# Mutations in an antibody Fv against a Synchytrium endobioticum protein

The target is the NADH:ubiquinone oxidoreductase intermediate-associated protein 30 domain-containing protein of Synchytrium endobioticum.

Target sequence: MKGGHLIGRPSMIVSVAVCKSCSSMRIVNDGGVAIFSGNLDVKALGGAGFASQRSTLLPPGQFYDVSGYNAIAIHILRGDGREYAFNIKNIEGERTPDGRVNSSIEYKTTFQTVKDQEGLYITKFRDFKPYYRGRPAEDAKPLDTSKITSFSIMCQSFFGKQEGYFELSILAISAVTDAWLRDNAPGGPRGV

Starting Fv, numbered sequentially along each chain: VH: QVQLQQPGAELVRPGASVKLSCKASGYTSNKQFINWFKQRPDQGLEWIGRIDLEDGDTHYNQKFKDKAILTVDRSSSTAYMQLSSLTSEDSAVYYCTRELWHQIIPIQRDYWGQGTSVTVSS VL: DVVMTQTPLSLPVSLGDQASISCRSSQTVYELFGIYQLHWYLQKPGQSPKLLIYKNFIRASGVPDRFSGSGSGTDFTLKISRVEAEDLGVYFCSQSGKYPFTFGGGTKLEIK

A model of the two together, with the target as the first chain:
Amino acid sequence: MKGGHLIGRPSMIVSVAVCKSCSSMRIVNDGGVAIFSGNLDVKALGGAGFASQRSTLLPPGQFYDVSGYNAIAIHILRGDGREYAFNIKNIEGERTPDGRVNSSIEYKTTFQTVKDQEGLYITKFRDFKPYYRGRPAEDAKPLDTSKITSFSIMCQSFFGKQEGYFELSILAISAVTDAWLRDNAPGGPRGV
Amino acid sequence: QVQLQQPGAELVRPGASVKLSCKASGYTSNKQFINWFKQRPDQGLEWIGRIDLEDGDTHYNQKFKDKAILTVDRSSSTAYMQLSSLTSEDSAVYYCTRELWHQIIPIQRDYWGQGTSVTVSS
Amino acid sequence: DVVMTQTPLSLPVSLGDQASISCRSSQTVYELFGIYQLHWYLQKPGQSPKLLIYKNFIRASGVPDRFSGSGSGTDFTLKISRVEAEDLGVYFCSQSGKYPFTFGGGTKLEIK
């Protein structure tokens, strides 16, 4: 059986990088739906902010290896009309003595949800763009899909363009191949 | 919101044909399919086939391949099912349903027409 | 064809009881991104079928949370935690993962 590699319904540890914005990830419907929700507070921080949830970090020396796949497919049960980001890392930041984690390169894609609608959002790994501290990192190495340390989902303010309560219901996040996507196009064969 | 309109009843003679309509209303940018189902009073539901409202592409249950022909009038957003060589076995309620897709996934299948009761009288 | 077999055919209950309806398929139900293409409908006399649960576990709009679906592979279950009078009727499961799409034979939920 070929097809999507289910990356997981994450039981994720919440990491909130901006003090006025917060989020949670809760699992409902017997583990079938993850609800990413929270509040973007842009007024106290001059229009900046984000909230995110990250996959559980792997033991040292271990990586997610999706090198046999071409794309990420994000299957949303219900959007709220906001734009979200999905990030991939090859390297985690160093931990400082006070327990904080330094920034590291994030390979980012964004997707625009539709309010109260299910959707599928697909991004080729080659189309993820590198960022460091929220800015394009044009000199970053290409994403190495064999040595992924973590994935994350994020709601950003985009300098005040989005604010307030957000909620995104997630069915699955998968790595998929181009061949599988072609075989499952509307009106085509279905996984036989 | 999209609604599906079907005529309530059709009375037809054995050996004749009948053309059932299913008019979809409401705008969507998503790909739409209309599925057709047969239900006799003391039996379950049977899927007849489906048709793409945009390009008219069809897929049939092989059981109904020689019984049903699905077509679409894109200008009126109306799907049609023609049933031929009618017998008493074709007396049933025929439902249409709308199926929306986003990319390669179905995202909505909640709307059913009210059904058309076809009676084949001898 | 994927044959869908429901049990029981008739399920008498008292109001307030939990009810459980089984649907078994002759083949593993197709998964799209790990999500089973298996659905549950309720049909009341003289009405069109109404979708209750789609994709195994997702409640349709307006369906109360006393309805839940679960299962995997070939074995699927619809549960009603506290049966109310409005829940009476015939329940059908269906699969839409392989052509032809097929339905179970129905389970009539009725008062003892």

All structures and binding effects described here come from computation rather than experiment.

## Trial 1: VH Pro106Ser

VH Pro106, in CDR-H3, only grazes target Glu118. With Pro106Ser, the binder is predicted to hold the target about as firmly, and the starting design remains the reference. Serine is just as peripheral, and a new hydrogen bond from the VL Gly34 backbone to target Arg9 brings no evident benefit.

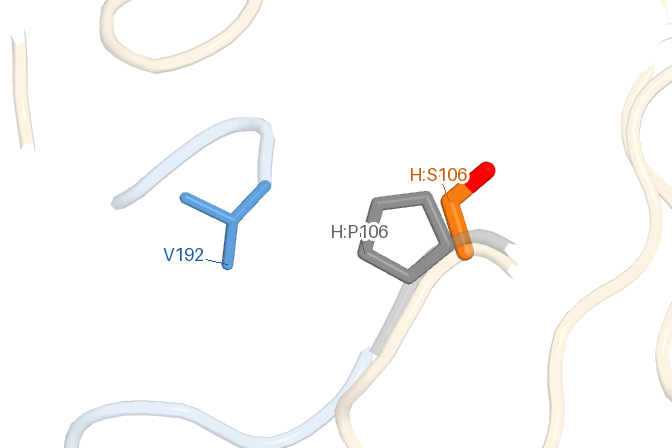
VH Pro106Ser near target Val192, with the old side chain gray, the new one orange and target residues blue. These views use one predicted model apiece and draw its polar contacts as dashes; a bond that most other predictions lack is treated as absent in the text.

## Trial 2: VH His102Leu and VL Phe33Met

VH His102 lies against target Gly119, Leu120 and Tyr121 and hydrogen-bonds to the Leu120 backbone. VL Phe33 covers target Ala73, Leu120, Ser174, Val176 and Trp180. Predicted binding worsens sharply with these mutations, and the variant cannot be placed reliably. Leucine cannot make histidine's hydrogen bond and methionine lacks a flat ring, so either could be responsible.

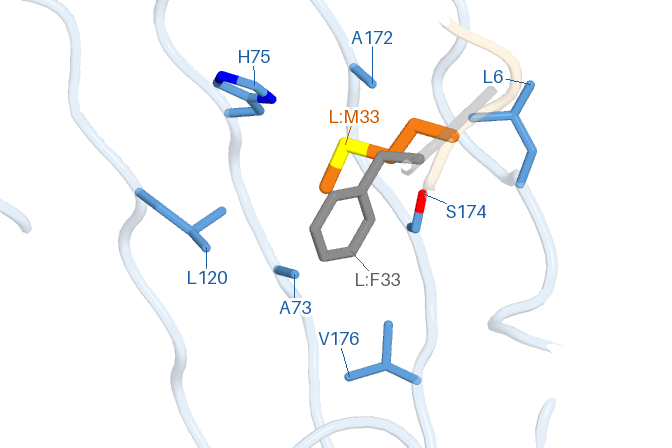
VL Phe33Met among target Leu6, Ala73, His75, Leu120, Ala172, Ser174 and Val176.

## Trial 3: VH Pro106Ser and VL Tyr36Ser

VH Pro106 skims target Glu118, while VL Tyr36, in CDR-L1, has no persistent target contact. The modelled interaction gains strength, and this variant becomes the reference. Neither serine adds a contact, but VH Arg50 gains a hydrogen bond to the target Gly191 backbone and VL Phe57 leaves target Val33. Since Pro106Ser alone was neutral, Tyr36Ser probably contributes indirectly, perhaps together with Ser106.

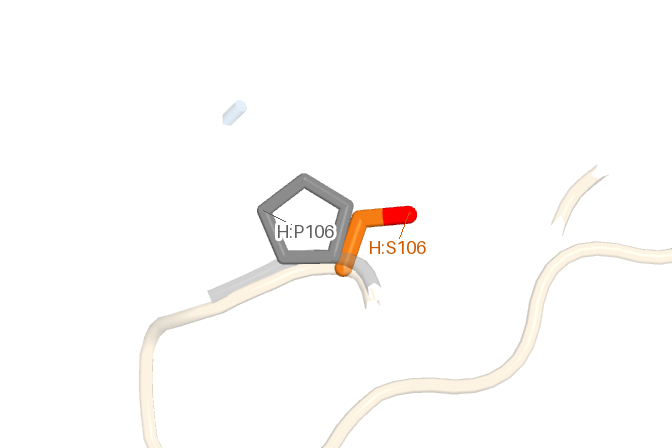
VH Pro106Ser, with no target residue close enough to draw.

## Trial 4: VH Ile105Leu and VL Tyr30Phe

VH Ile105 rests against target His75, Glu118, Gly119 and Leu120. VL Tyr30 hydrogen-bonds to target Asn184 and touches Arg190. The variant is expected to bind less tightly than the reference. Leucine loses the Gly119 contact, while phenylalanine gives up the hydrogen bond and meets target Val192 instead of Arg190. Altered branching or the missing hydroxyl could explain the decline.

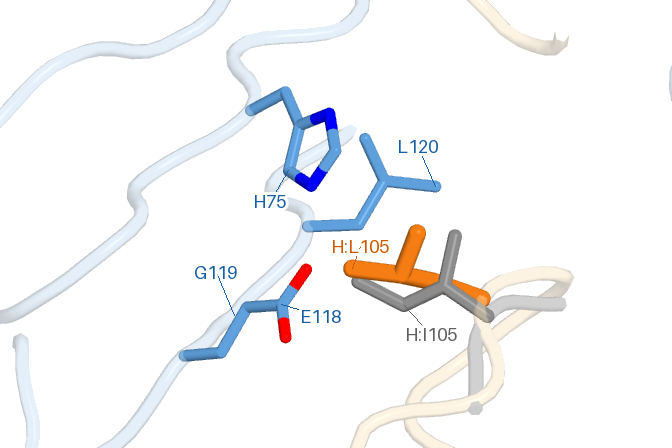
VH Ile105Leu beside target His75, Glu118, Gly119 and Leu120.

## Trial 5: VL Phe57Gln

VL Phe57, in CDR-L2, leans on target Asn29 and Leu171. With Phe57Gln, the binder holds the target less firmly in the prediction. Glutamine only brushes Asn29, and VH Ile104 loses target Ala185. A flexible polar chain seems a poor substitute for a broad nonpolar ring against Leu171.

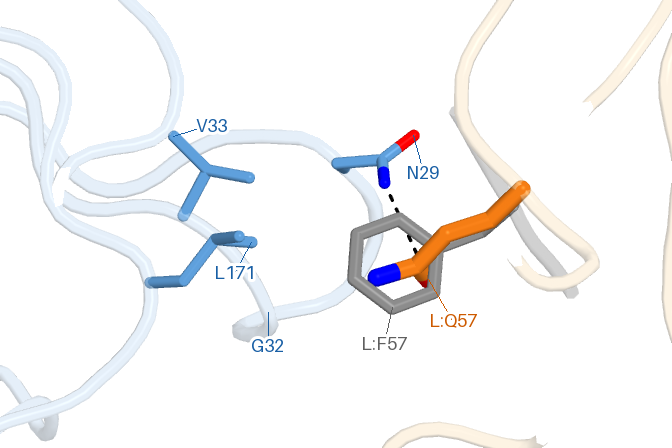
VL Phe57Gln with target Asn29, Gly32, Val33 and Leu171.

## Trial 6: VL Tyr30Phe and VL Lys98Arg

VL Tyr30 contacts target Asn184 and Arg190, whereas VL Lys98 hardly reaches target Val192. Computed binding holds, and the reference stays. Phe30 keeps Arg190, Arg98 grazes target Gly191, and VH Arg50 and Trp101 lose target Gly191 and Val192, respectively. The Asn184 hydrogen bond appears dispensable, making Ile105Leu the likelier liability in trial 4.

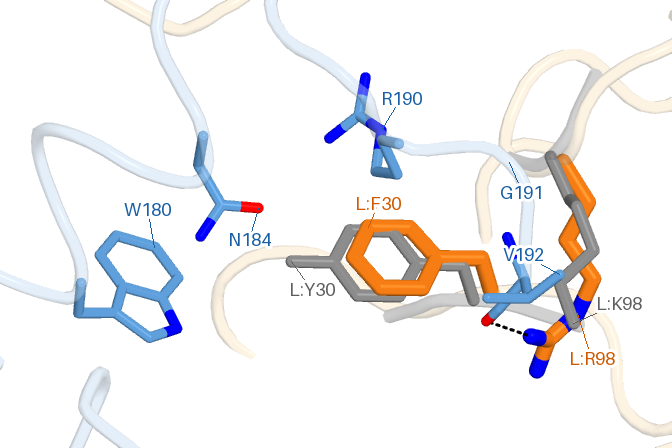
VL Tyr30Phe and Lys98Arg near target Trp180, Asn184, Arg190, Gly191 and Val192.

## Trial 7: VH Asn30Ser and VL Phe57Leu

VH Asn30 lightly touches target Gln117, and VL Phe57 lies against target Asn29 and Leu171. The predicted interaction loses strength against the reference. Ser30 remains marginal, while Leu57 only skims the ring's former partners. Together with trial 5, this suggests that position 57 needs the ring's breadth, although Asn30Ser may contribute.

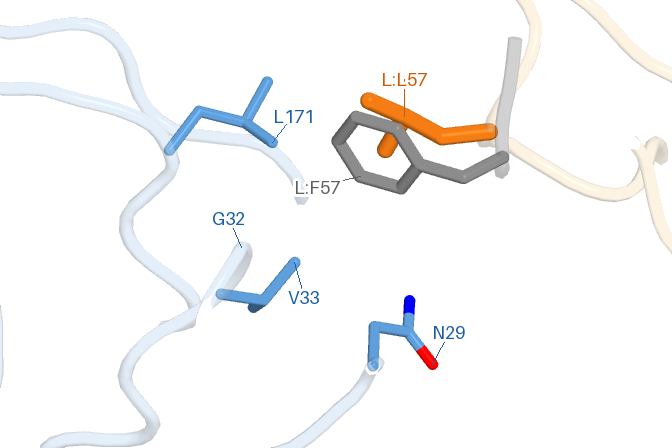
VL Phe57Leu with target Asn29, Gly32, Val33 and Leu171.

## Trial 8: VH His102Tyr

VH His102 combines contact along target Gly119 to Tyr121 with a hydrogen bond to the Leu120 backbone. The His102Tyr variant is expected to bind less tightly than the reference. Tyrosine covers the same stretch without that bond. VH Phe33 gains target Gly187, but VH Arg50, Trp101 and Gln103 lose contacts. Histidine's ring nitrogen probably supplies a polar anchor that neither tyrosine nor leucine reproduces.

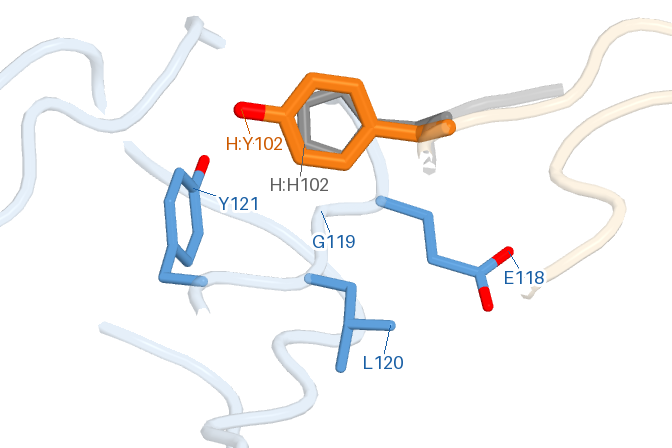
VH His102Tyr against target Glu118, Gly119, Leu120 and Tyr121.

## Trial 9: VH Leu100Ile and VH Ser106Pro

VH Leu100 makes no lasting target contact, and VH Ser106 grazes target Glu118. With these mutations, the binder is predicted to hold the target less firmly. Ile100 remains out of contact, and Pro106 skims Glu118 and Arg190. VH Arg50 and Trp101 shift from target Gly191 and Val192 to Gly187 and Arg190. Either mutation could reshape CDR-H3, but the contacts establish no cause.

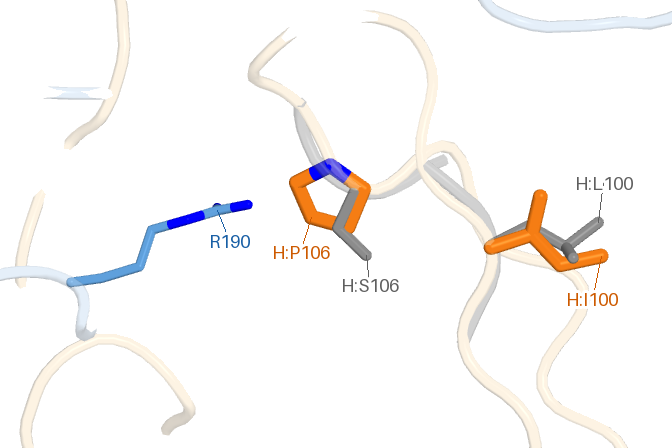
VH Ser106Pro and Leu100Ile, with target Arg190.

## Trial 10: VH Ser106Thr and VL Ile58Met

VH Ser106 sits at the fringe of target Glu118, while VL Ile58 nestles against target Leu77 and Leu171. Modelled binding worsens. Both replacements keep their partners, though VH Ile104 loses target Ala185. Methionine's flexibility or threonine's branching may carry a cost that the contacts do not reveal.

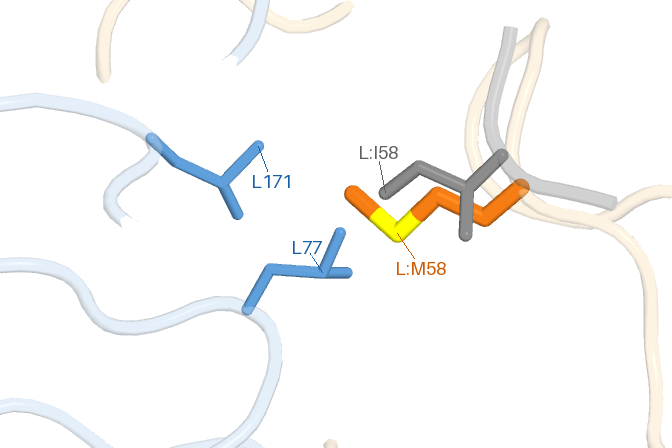
VL Ile58Met beside target Leu77 and Leu171.

## Trial 11: VL Tyr99Trp

VL Tyr99, in CDR-L3, hydrogen-bonds to the target Gly191 backbone. The variant's computed interaction roughly keeps the strength of the reference, which is retained. Tryptophan loses the bond and brushes target Gly188, Pro189 and Arg190. This terminal loop may be mobile enough that a bond to it adds little.

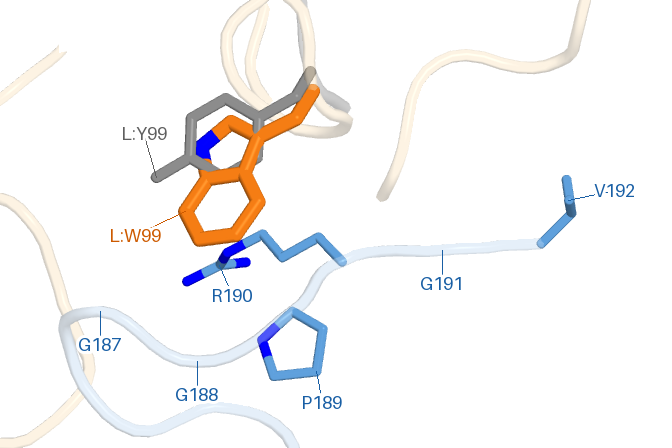
VL Tyr99Trp alongside target residues Gly187 to Val192.

## Trial 12: VL Ile58Phe

VL Ile58 meets the nonpolar side chains of target Leu77 and Leu171. The Ile58Phe variant is expected to bind less tightly than the reference. The ring keeps both leucines and adds target Val33. Elsewhere, VH Phe33 and VL Tyr99 gain contacts while VH Arg50, Trp101 and Ile104 lose some. As with methionine, longer reach may disturb a fit suited to compact isoleucine.

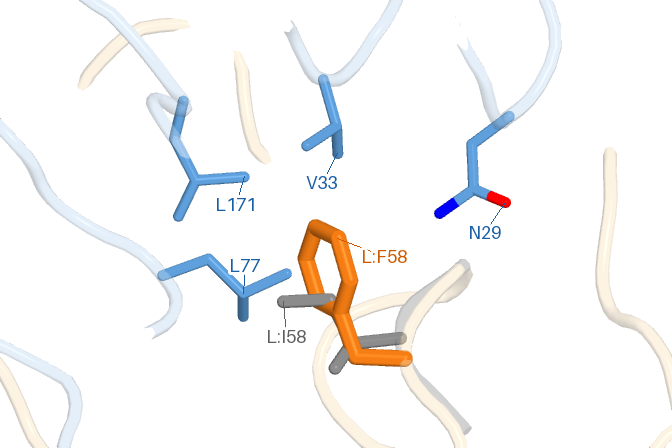
VL Ile58Phe among target Asn29, Val33, Leu77 and Leu171.

## Trial 13: VL Ser96Gly

VL Ser96, in CDR-L3, makes only glancing contact with target Val192. With Ser96Gly, the binder is predicted to hold the target about as firmly, so the reference stands. Glycine just reaches target Arg190, and the serine side chain apparently contributes little.

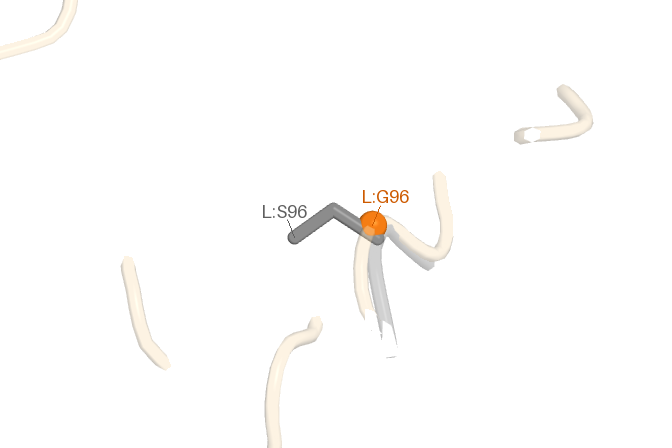
VL Ser96Gly, with no target residue within drawing range.

## Trial 14: VL Lys55Ile

VL Lys55, in CDR-L2, forms a salt bridge with target Glu118. Predicted binding improves with Lys55Ile, and this variant becomes the reference. Isoleucine gives up the bridge and only lightly touches target Leu171, too little to explain the gain directly. The bridge may not have repaid the cost of stripping water from lysine beside a nonpolar patch.

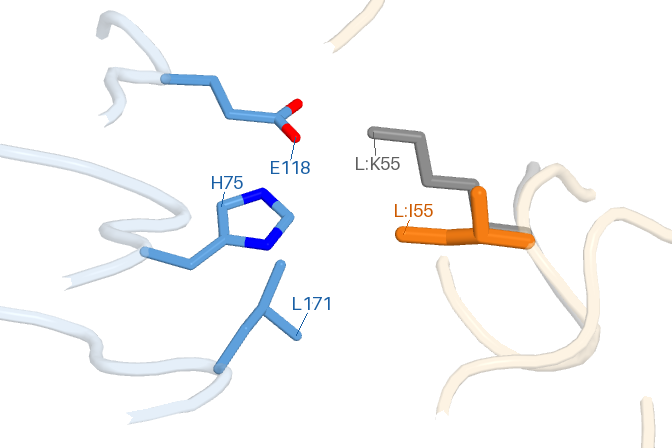
VL Lys55Ile near target His75, Glu118 and Leu171.

## Trial 15: VH Ile104Ser and VH Arg109Tyr

VH Ile104 fits against target Leu120, Trp180, Asn184 and Ala185, while VH Arg109 has no regular partner on the target. The modelled interaction loses much of its strength. The binder shifts: VH Ser104 and Ser106 hydrogen-bond to target Glu118, contacts with target Pro186 and Gly119 are lost, and Tyr109 stays out of contact. Removing a hydrophobic anchor is the likely cause, though Arg109Tyr could also affect the loop.

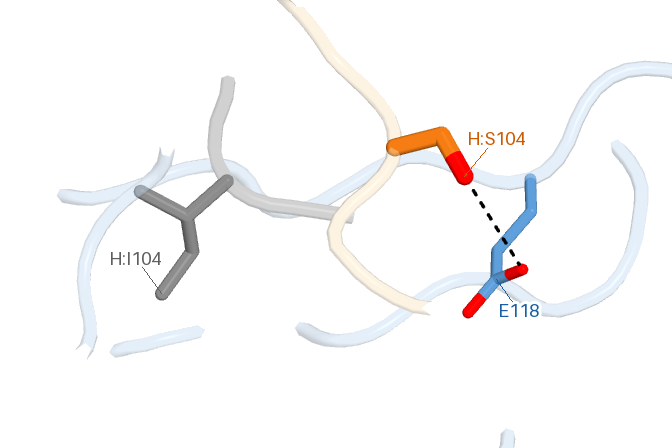
VH Ile104Ser with target Glu118, the old binder laid onto the new pose.

## Trial 16: VH Lys31Arg and VH Ile105Thr

VH Lys31 rests on target Pro186, and VH Ile105 on target His75 and Glu118 to Leu120. The variant is expected to bind far less tightly than the reference, and no dependable pose emerges. Threonine keeps the branching but is smaller and more polar. With trial 4, this hints that both shape and nonpolar bulk matter at 105, but Lys31Arg cannot be excluded.

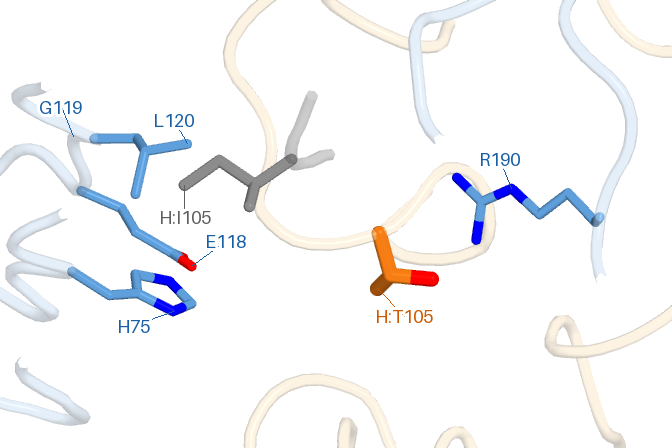
VH Ile105Thr laid onto the earlier design's pose, with target His75, Glu118, Gly119, Leu120 and Arg190.

## Trial 17: VL Phe33Tyr and VL Tyr99Trp

VL Phe33 sits among target Ala73, Leu120, Ser174 and Trp180, and VL Tyr99 now lies against target Arg190. With these mutations, the binder's predicted hold is far weaker and its position uncertain. Because Tyr99Trp was tolerated in the previous reference, suspicion falls on Phe33Tyr, whose hydroxyl may crowd a largely nonpolar site.

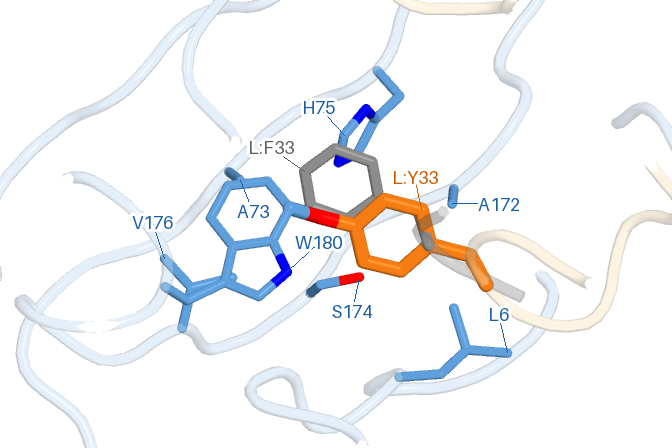
VL Phe33Tyr among target Leu6, Ala73, His75, Ala172, Ser174, Val176 and Trp180.

## The final design

The best design, from trial 14, carries VH Pro106Ser, VL Tyr36Ser and VL Lys55Ile. It is predicted to bind far better than the start, with moderate confidence in the modelled interface.

Final sequence: VH: QVQLQQPGAELVRPGASVKLSCKASGYTSNKQFINWFKQRPDQGLEWIGRIDLEDGDTHYNQKFKDKAILTVDRSSSTAYMQLSSLTSEDSAVYYCTRELWHQIISIQRDYWGQGTSVTVSS VL: DVVMTQTPLSLPVSLGDQASISCRSSQTVYELFGISQLHWYLQKPGQSPKLLIYINFIRASGVPDRFSGSGSGTDFTLKISRVEAEDLGVYFCSQSGKYPFTFGGGTKLEIK

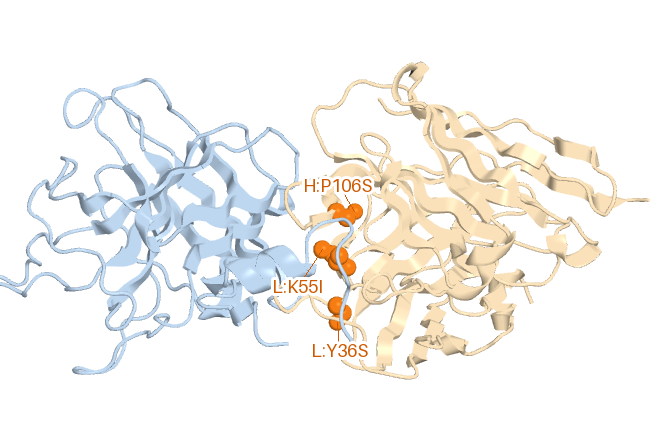
The whole final complex, with the target pale blue, the binder pale orange and side chains that differ from the start as orange spheres.

## What the target wants from a binder

The predictions favor close nonpolar contact around target Leu120 and Trp180, supplied by isoleucines at VH 104 and 105 and phenylalanine at VL 33, although these positions were changed only in paired mutations. Beside them, they favor histidine at VH 102, bonded to the target Leu120 backbone.

Around target Leu171, the preferred arrangement is an aromatic ring at VL 57, compact isoleucine at VL 58 and isoleucine rather than lysine at VL 55. Serines at VL 36 and VH 106 are favored as a pair, probably for indirect reasons. VL 30, 96, 98 and 99, which face the target's C-terminal stretch, appear more permissive.

The predictions discourage polar replacements at the nonpolar anchors, a smaller side chain at VL 57 and extra bulk at VL 58. They also caution against valuing a contact by its type alone: the salt bridge to target Glu118 is expendable, while the hydrogen bond to the Leu120 backbone appears worth keeping.